Editing a helical minibinder against a GNAT family N-acetyltransferase

A glutamate holds out its negative charge beside a patch of small nonpolar residues on the target, a GNAT family N-acetyltransferase. Facing it is a minibinder of 77 residues. All structures and changes in binding described here are computed, not measured.

Target sequence: MNRAAWRIVTIRERPDLVPLVANWLWDAFWHPNGHPLEEVREILRECTAEVGTPQSFVLMAGEVPCGTASFVAADLEIRNEIGPWLAGVYVVPEARGQGCAQRLIETVEDAARDAGHNALFLYTHDAQKLYAALGWYVIEETVDAHRPVSIMRRDL

Starting binder sequence: SGLSEEALEEMRFLYMLQKAAYEAFQITMEYLMEELEKAGGDEEAREQVLASMERQQEDFEARAEAFMESMKETMEQ

Predicted structure:
Amino acid sequence: MNRAAWRIVTIRERPDLVPLVANWLWDAFWHPNGHPLEEVREILRECTAEVGTPQSFVLMAGEVPCGTASFVAADLEIRNEIGPWLAGVYVVPEARGQGCAQRLIETVEDAARDAGHNALFLYTHDAQKLYAALGWYVIEETVDAHRPVSIMRRDL
Amino acid sequence: SGLSEEALEEMRFLYMLQKAAYEAFQITMEYLMEELEKAGGDEEAREQVLASMERQQEDFEARAEAFMESMKETMEQ
Repeated sequence: MNRAAWRIVTIRERPDLVPLVANWLWDAFWHPNGHPLEEVREILRECTAEVGTPQSFVLMAGEVPCGTASFVAADLEIRNEIGPWLAGVYVVPEARGQGCAQRLIETVEDAARDAGHNALFLYTHDAQKLYAALGWYVIEETVDAHRPVSIMRRDL
Repeated sequence: SGLSEEALEEMRFLYMLQKAAYEAFQITMEYLMEELEKAGGDEEAREQVLASMERQQEDFEARAEAFMESMKETMEQ
């Protein structure tokens, strides 16, 4: 018996995954703020780049989607002069503790490197230790929508 | 005393994966229900959505069968 194989697909290759991924991101990040789910679906439908931004990746265990991360040109509005960004890292609760987030983060790092970028950015409210363990470092502490955030950088 | 630690870990993973598949199936079907309503009287659009729903149902059923087979194989080791 073989364990399920982990693989990464893109939304460009699998546009049928847009509704699922949109629901994950909306429920995890946007629902408390009242943003419409259809807006998230439209953003994901636009993730069609073969190289560079925007791309969205889905981690699969066999045929079962388990997580996502995105590579985008802009993410944090108050710092829209820097980029590109790692955004929307999410792993389903059932698949946590299996290294899924690391696999997705590394996929976006590789995509940014392949596109010729020297750096990748993210912002986070509370995952600084996870990203620090993966070689990211804080470049700024600020406030977005009345919440403290850390802006972090990865050298590529 | 029964199953090895490795077999128990594999069974926990298979069960968790089937639960994730069920939730993905539910989300996808809810979206397709919305699309069916949006299609209204557009017969071609309705047929495409209904075909997609049938495929999702069939794929989920096939995954459930594969899950049961994988559980049996793991228990036999």

That glutamate is Glu94, and the binder's first helix runs past it. At one end, the binder's Glu10 and Phe13 meet the target's Arg3 and Trp6. In the middle, its Leu17 and Ala21 cover the target's Val64. At the far end, its Ile27, Tyr31 and Glu34 reach the target's Leu20, Pro19 and Arg41. Every step edits the binder and is judged against the template, the best design so far, which begins as the starting sequence.

Q: Is predicted binding worse or better with Lys19→Arg + Ala24→Val?

A: Worse. In the template, Lys19 lies against the target's Glu94 and Ala24 against its Leu20, but the variant cannot be placed reliably. Arginine keeps the charge in a broader shape, and branched valine takes more room than alanine, so either may fit poorly.

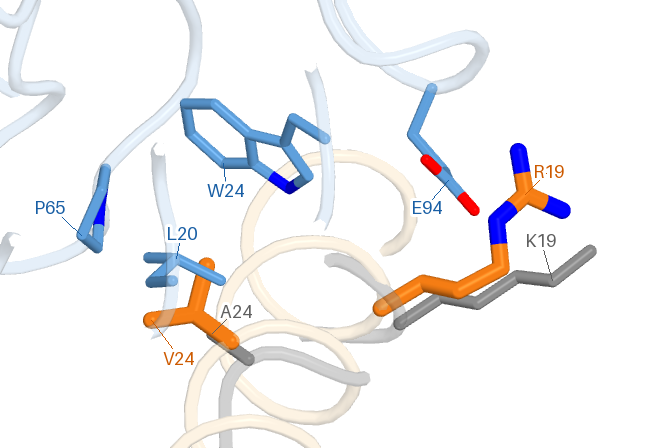
Lys19→Arg + Ala24→Val, laid onto the earlier pose near the target's Leu20, Trp24 and Glu94, with old side chains gray, new ones orange and target residues blue. The close-ups each come from a single predicted structure, whose polar contacts are dashed; the text goes by what most predictions agree on, which may be fewer bonds.

Q: Does the Arg12→Glu variant lose predicted affinity?

A: No, it is about preserved. Neither side chain at this first-helix position keeps in touch with the target, which probably lets the charge reverse harmlessly. The template stays.

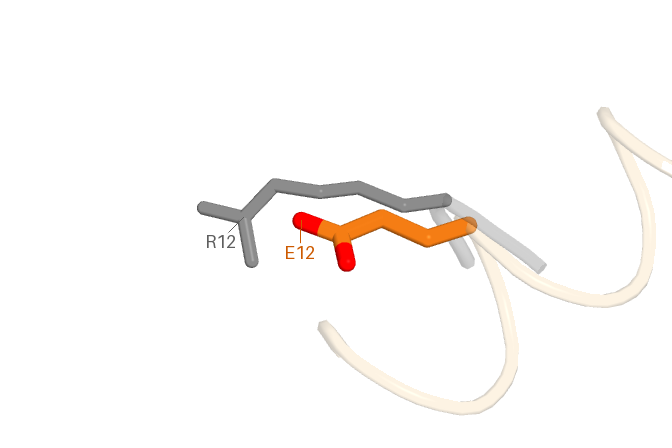
Arg12→Glu, with no target residue close enough to draw.

Q: May I ask whether Lys19→Met is bad news for predicted binding?

A: Yes, it's bad news, and no dependable binding arrangement emerges. Methionine is long and flexible like lysine but uncharged, suggesting that a positive charge helps beside the target's Glu94. Since the arginine variant also suffers, charge may not be the whole story.

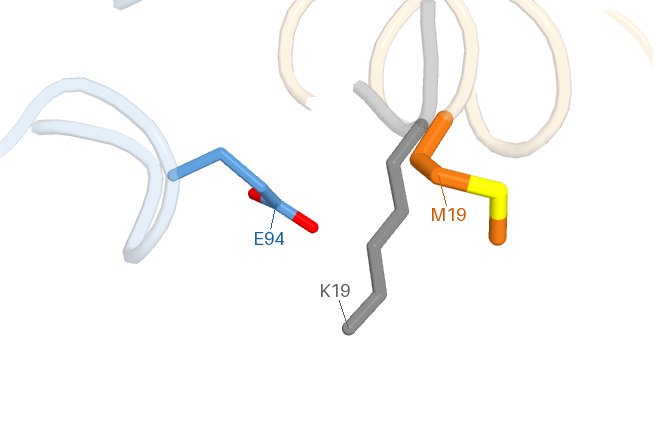
Lys19→Met beside the target's Glu94.

Q: What does Phe13→Met + Met16→Phe do to the modelled interaction?

A: It loosens it. Phe13 rests on the target's Trp6 and Gln98, and Met16 on its Glu94; once they trade places, the binder's position is uncertain. The composition is identical, so where the ring and the flexible chain sit appears to matter.

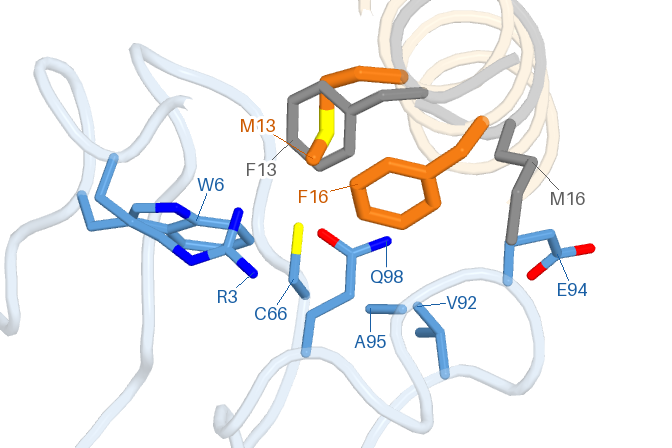
Phe13→Met + Met16→Phe among the target's Arg3, Trp6, Glu94 and Gln98.

Q: With Thr74→Val, is predicted binding tightened or loosened?

A: Greatly tightened, by the look of it, and this variant becomes the template. Thr74, on the second helix, only grazes the target's Met1, and valine makes no lasting contact. The binder's Phe13 newly reaches the target's Ala4, but the contacts hardly explain so large a gain. Replacing a hydroxyl with a methyl may help the binder's own helices settle together.

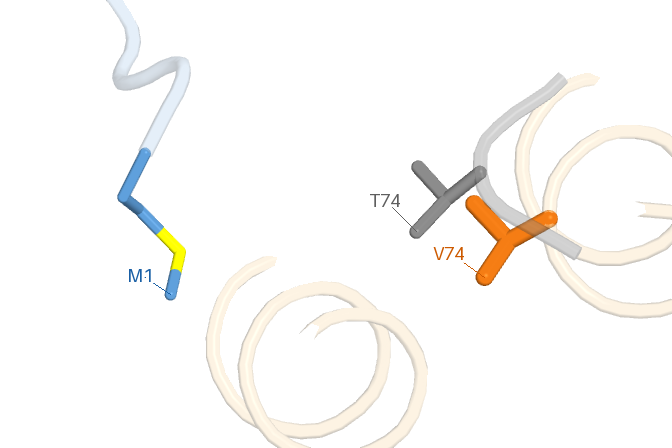
Thr74→Val near the target's Met1.

Q: Would the Glu9→Asn + Ala20→Phe variant be expected to outcompete the template?

A: No, it would plausibly lose by a wide margin. In the current template, Glu9 forms a salt bridge with the target's Arg3, while Ala20 skims its Val64, Pro65 and Val92. The variant finds no convincing fit. Asparagine gives up the charge, and a rigid ring may be too much for the space around Ala20.

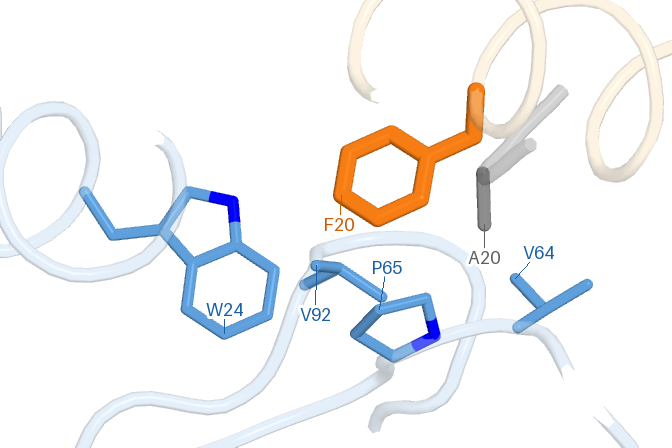
Ala20→Phe near the target's Trp24, Val64, Pro65 and Val92.

Q: Is modelled binding worse or better with Glu9→Ile + Arg63→Ser?

A: Neither; it is about unchanged, so the template stays. Glu9's salt bridge to the target's Arg3 goes, as does the light touch of Arg63, on the second helix, against its Glu63 and Val64. The bridge seems dispensable, which casts suspicion on Phe20 in the previous step.

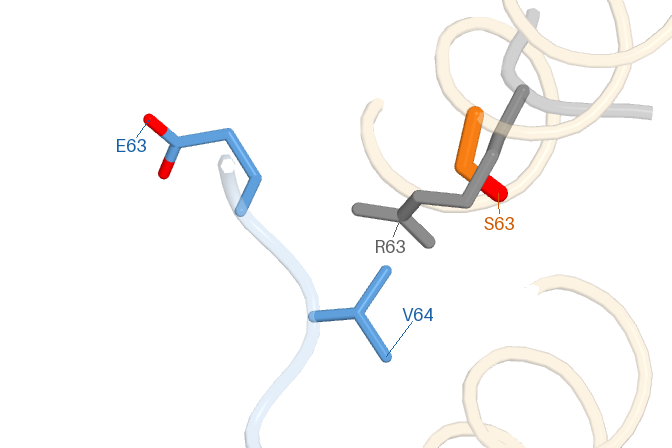
Arg63→Ser near the target's Glu63 and Val64.

Q: Does the Lys19→Ala + Tyr31→Val variant lose computed affinity?

A: Yes, a great deal. In this template Lys19 pairs its charge with the target's Glu94, and Tyr31 lies against its Pro19 and Arg41. The binder now sits differently, and neither shorter replacement holds on to the target. Contacts vanish at two separate spots, so the blame cannot be divided.

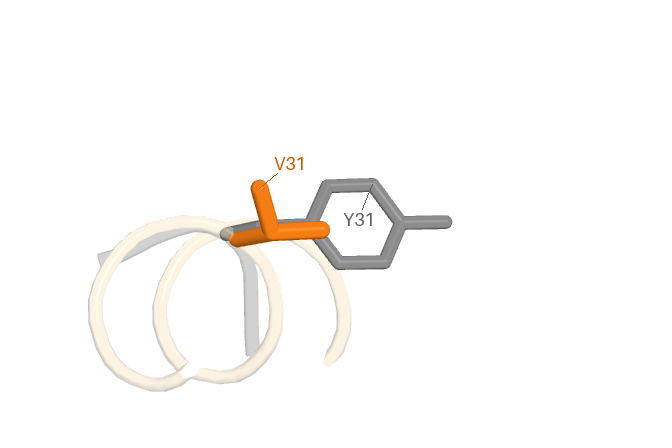
Tyr31→Val, with the old binder laid onto the new pose and no target residue close enough to draw.

Q: If you don't mind my asking, is Ala24→Val + Glu34→Tyr bad news for predicted binding?

A: Yes, it's bad news. The binder shifts, losing Ala24's contact with the target's Leu20 and Glu34's salt bridge with its Arg41. Tyrosine cannot supply that negative charge. Valine at 24 has also featured in an earlier setback, though neither time alone.

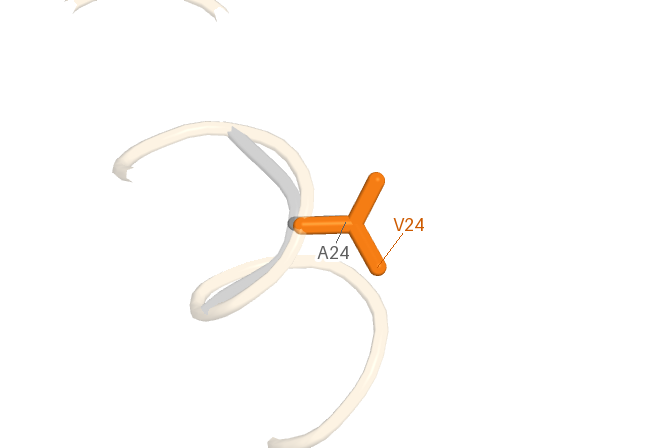
Ala24→Val, with the old binder laid onto the new pose and no target residue close enough to draw.

Q: What does Glu9→Ser + Phe13→Leu do to the predicted interaction?

A: It loosens it severely, leaving no trustworthy placement. Glu9's link to the target's Arg3 has already looked expendable, so Phe13 is the likelier cause. Its flat ring spans the target's Arg3, Ala4 and Trp6, a surface that leucine may cover less well.

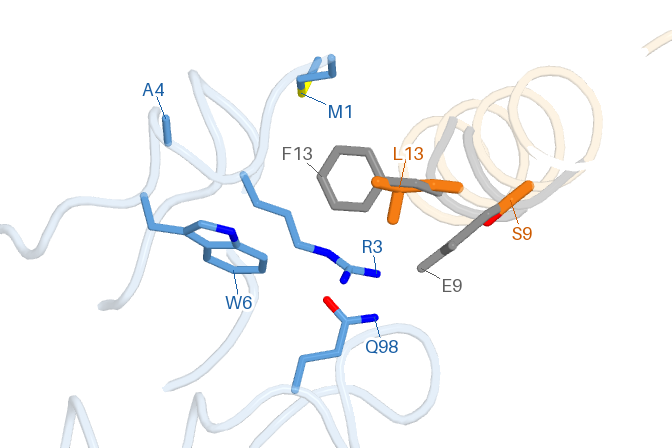
Glu9→Ser + Phe13→Leu near the target's Arg3, Ala4 and Trp6.

Q: With Lys19→Glu + Ile27→Val, is modelled binding tightened or loosened?

A: Much loosened, it appears, and the binder has no clear seat. Glutamate would put a negative charge beside the target's Glu94, where lysine offers an attraction. Valine also trims a carbon from Ile27, which touches the target's Leu20 and Asn23. Both could contribute.

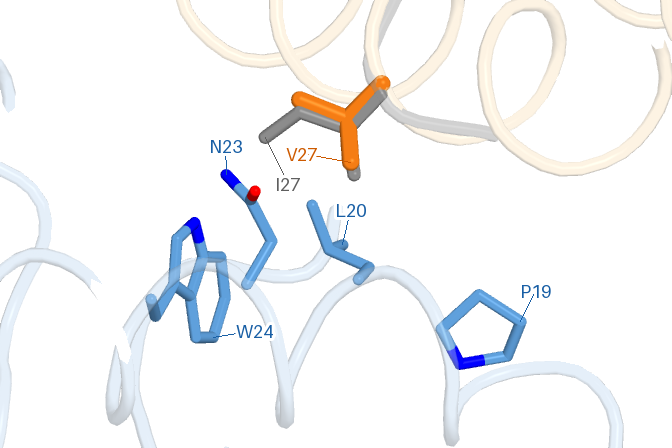
Ile27→Val near the target's Pro19, Leu20, Asn23 and Trp24.

Q: Would the Gln18→Phe + Ala20→Ile variant be predicted to outcompete the template?

A: Plausibly not; they look evenly matched, and the template stays. Position 18 makes no sustained contact either way. Where alanine only skims the surface, Ile20 settles against the target's Val64, Val92 and Glu94, but the binder's Met16 loses the target's Ala95, perhaps offsetting the gain.

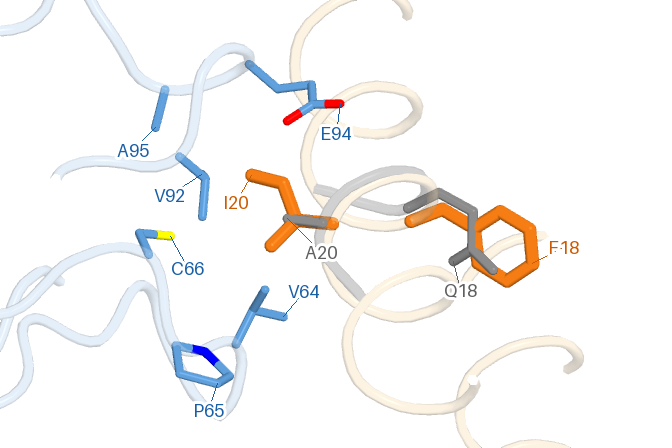
Gln18→Phe + Ala20→Ile, with the target's Val64, Val92, Glu94 and Ala95.

Q: Is predicted binding worse or better with Phe13→Leu + Glu34→Gln?

A: Far worse, with no reliable fit. The edits remove the ring beside the target's Trp6 and the charge that pairs with its Arg41, at opposite ends of the interface. Leucine at 13 again accompanies a large loss, though again with a companion edit.

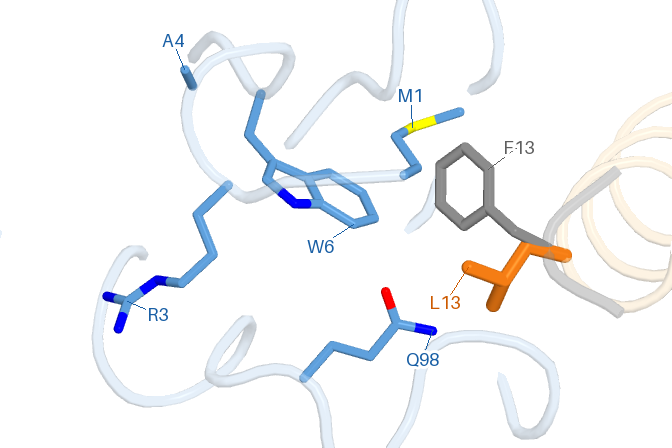
Phe13→Leu near the target's Arg3, Ala4 and Trp6.

Q: Does the Ala20→Ile variant lose modelled affinity?

A: Yes, affinity is lost. As before, isoleucine reaches the target's Val64, Val92 and Glu94 while the binder's Met16 parts from Ala95. Added contact does not guarantee improvement. The even result with Phe18 suggests that it compensates somehow, although the contacts do not show how.

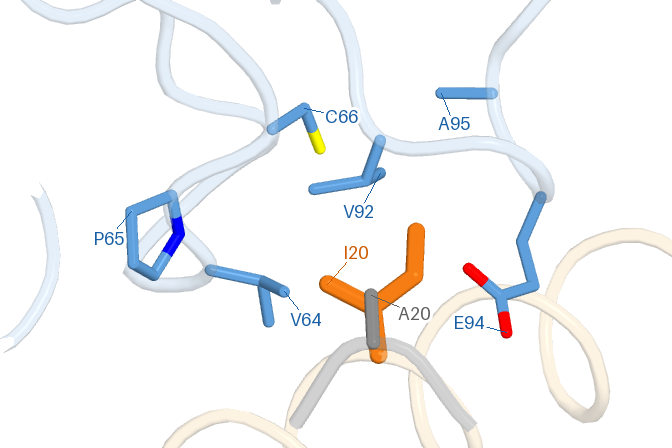
Ala20→Ile among the target's Val64, Val92, Glu94 and Ala95.

Q: Might I ask whether Leu17→Gln + Glu34→Gln is bad news for computed binding?

A: Yes, very bad news; where the binder sits becomes uncertain. Leu17 lies against the target's Ala61, a nonpolar spot that offers little to a polar amide. Glutamine at 34 keeps glutamate's shape but cannot form the salt bridge to the target's Arg41. Either loss could be responsible.

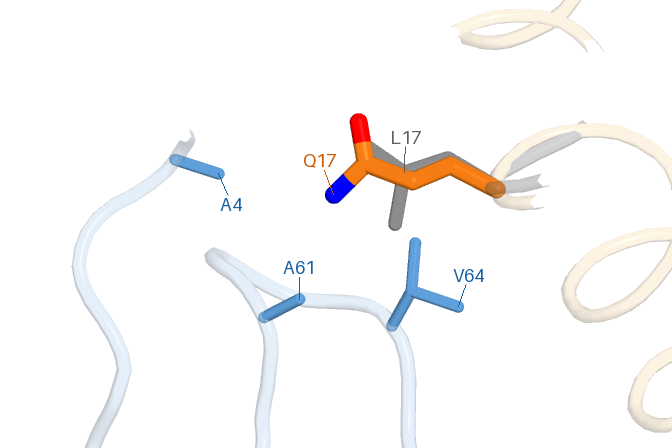
Leu17→Gln, laid onto the earlier pose near the target's Ala4, Ala61 and Val64.

Q: What does Glu23→Lys + Gln56→Lys do to the predicted interaction?

A: It tightens it, and both edits enter the template. Glu23 sits close to the like charge of the target's Glu94, whereas Lys23 forms a salt bridge with it, taking over from the binder's Lys19. On the second helix, Gln56 has no regular partner, while Lys56 bridges to the target's Asp16, albeit near its positive Arg14. Turning repulsion into attraction is an appealing explanation, but either lysine may supply the gain.

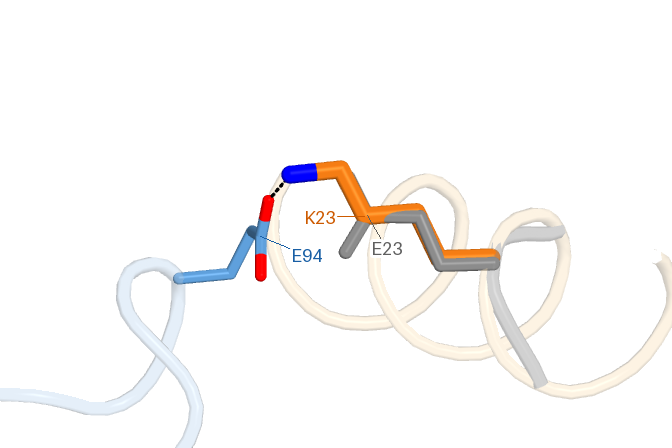
Glu23→Lys beside the target's Glu94.

Q: With Ala20→Ile + Arg63→Leu, is predicted binding tightened or loosened?

A: Tightened, seemingly, and both edits are carried forward. Ile20 turns alanine's faint contacts into firm ones with the target's Val64, Val92 and Glu94, and also reaches Cys66. Leu63 lies against the target's Val64, as arginine does, but offers a wholly nonpolar side chain.

Elsewhere, the binder's Tyr31 gains a hydrogen bond to the target's Arg45, while Met16 and Lys19 lose touch with the target's Ala95 and Glu94 respectively. Since Ile20 alone hurts the earlier template, the gain may come from Leu63, or from how isoleucine fits alongside it and the new lysines.

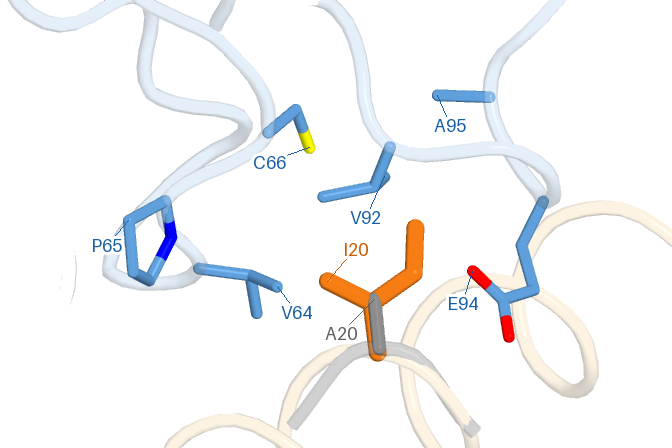
Ala20→Ile among the target's Val64, Cys66, Val92 and Glu94.

Q: Would the Ile27→Leu + Tyr31→Glu variant be expected to outcompete the template?

A: No, it would plausibly lose badly, and no credible complex emerges. Leucine reshapes the side chain facing the target's Leu20 and Asn23. Glutamate might seem suited to the target's Arg41 and Arg45, but it removes the ring that lies against Pro19 and Arg41 and the hydroxyl that can bond to Arg45. Charge alone apparently cannot rescue this pair.

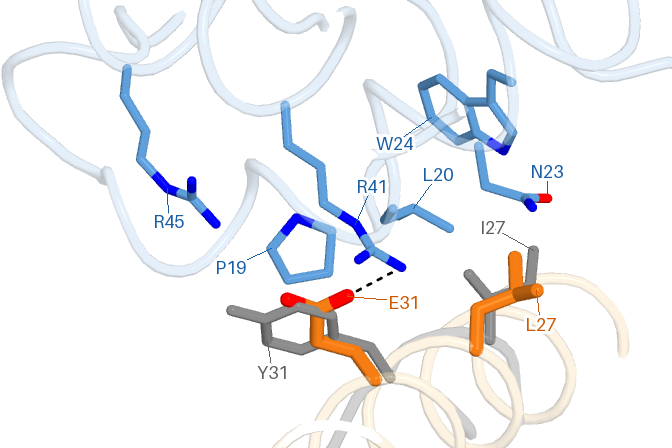
Ile27→Leu + Tyr31→Glu near the target's Pro19, Leu20, Asn23, Arg41 and Arg45.

Q: Is modelled binding worse or better with Ile20→Asn + Glu34→Asp?

A: Worse. Of isoleucine's partners on the target, polar Asn20 keeps only Val92. Aspartate preserves the charge at 34 but loses the bridge to the target's Arg41, probably because it is shorter. The binder's Phe13 picks up the target's Gln98, which does not make up the difference.

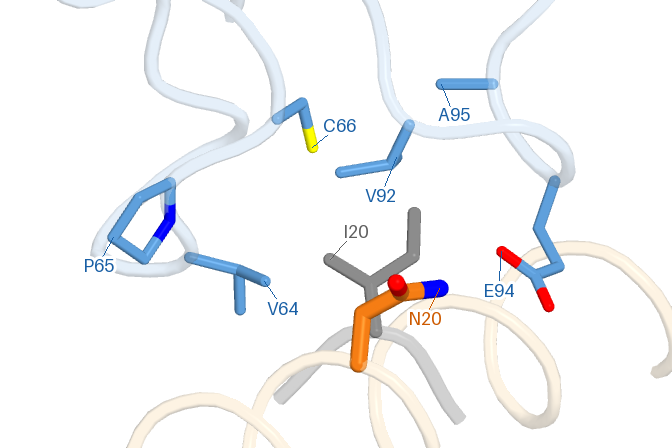
Ile20→Asn among the target's Val64, Cys66, Val92 and Glu94.

The best design overall carries Ala20→Ile + Glu23→Lys + Gln56→Lys + Arg63→Leu + Thr74→Val. It is predicted to bind far better than the start, and its modelled interface is confident.

Final binder sequence: SGLSEEALEEMRFLYMLQKIAYKAFQITMEYLMEELEKAGGDEEAREQVLASMERKQEDFEALAEAFMESMKEVMEQ

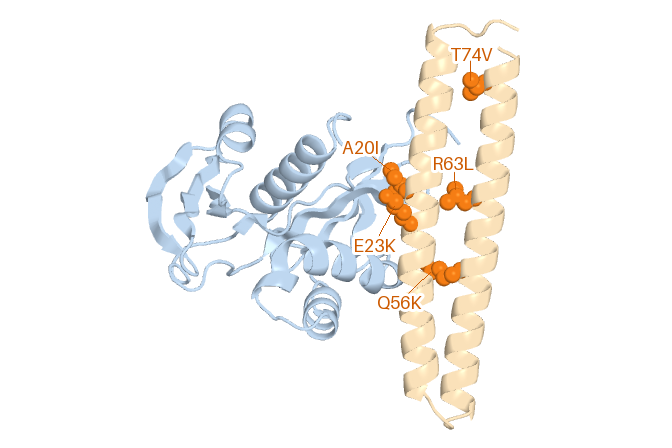
The whole final complex, with the target pale blue, the binder pale orange and side chains that differ from the start as orange spheres.

What this target wants, by these predictions, is a helix with a nonpolar middle and matching charges along its length. They favor an aromatic Phe13 beside the target's Arg3 and Trp6, and nonpolar Leu17, Ile20 and Leu63 around its Val64, with Ile20 appearing only in a winner that also has Leu63 and the new lysines. Farther along, they favor a small Ala24 and a branched Ile27 against the target's Leu20, and Tyr31 against its Pro19, Arg41 and Arg45.

Among the charges, they favor lysines at 19 and 23 near the target's Glu94, Lys56 toward its Asp16, and a full-length Glu34 reaching its Arg41. The binder's Glu10 keeps its bridge to the target's Arg3 but is never tested. Val74 brings a large predicted gain without steady target contact.

The predictions discourage acidic side chains facing the target's Glu94, a bulky ring at binder position 20, polar residues at 17 or 20, and giving up the rings at 13 and 31. Most of these preferences rest on paired edits, so each is less certain than the overall pattern.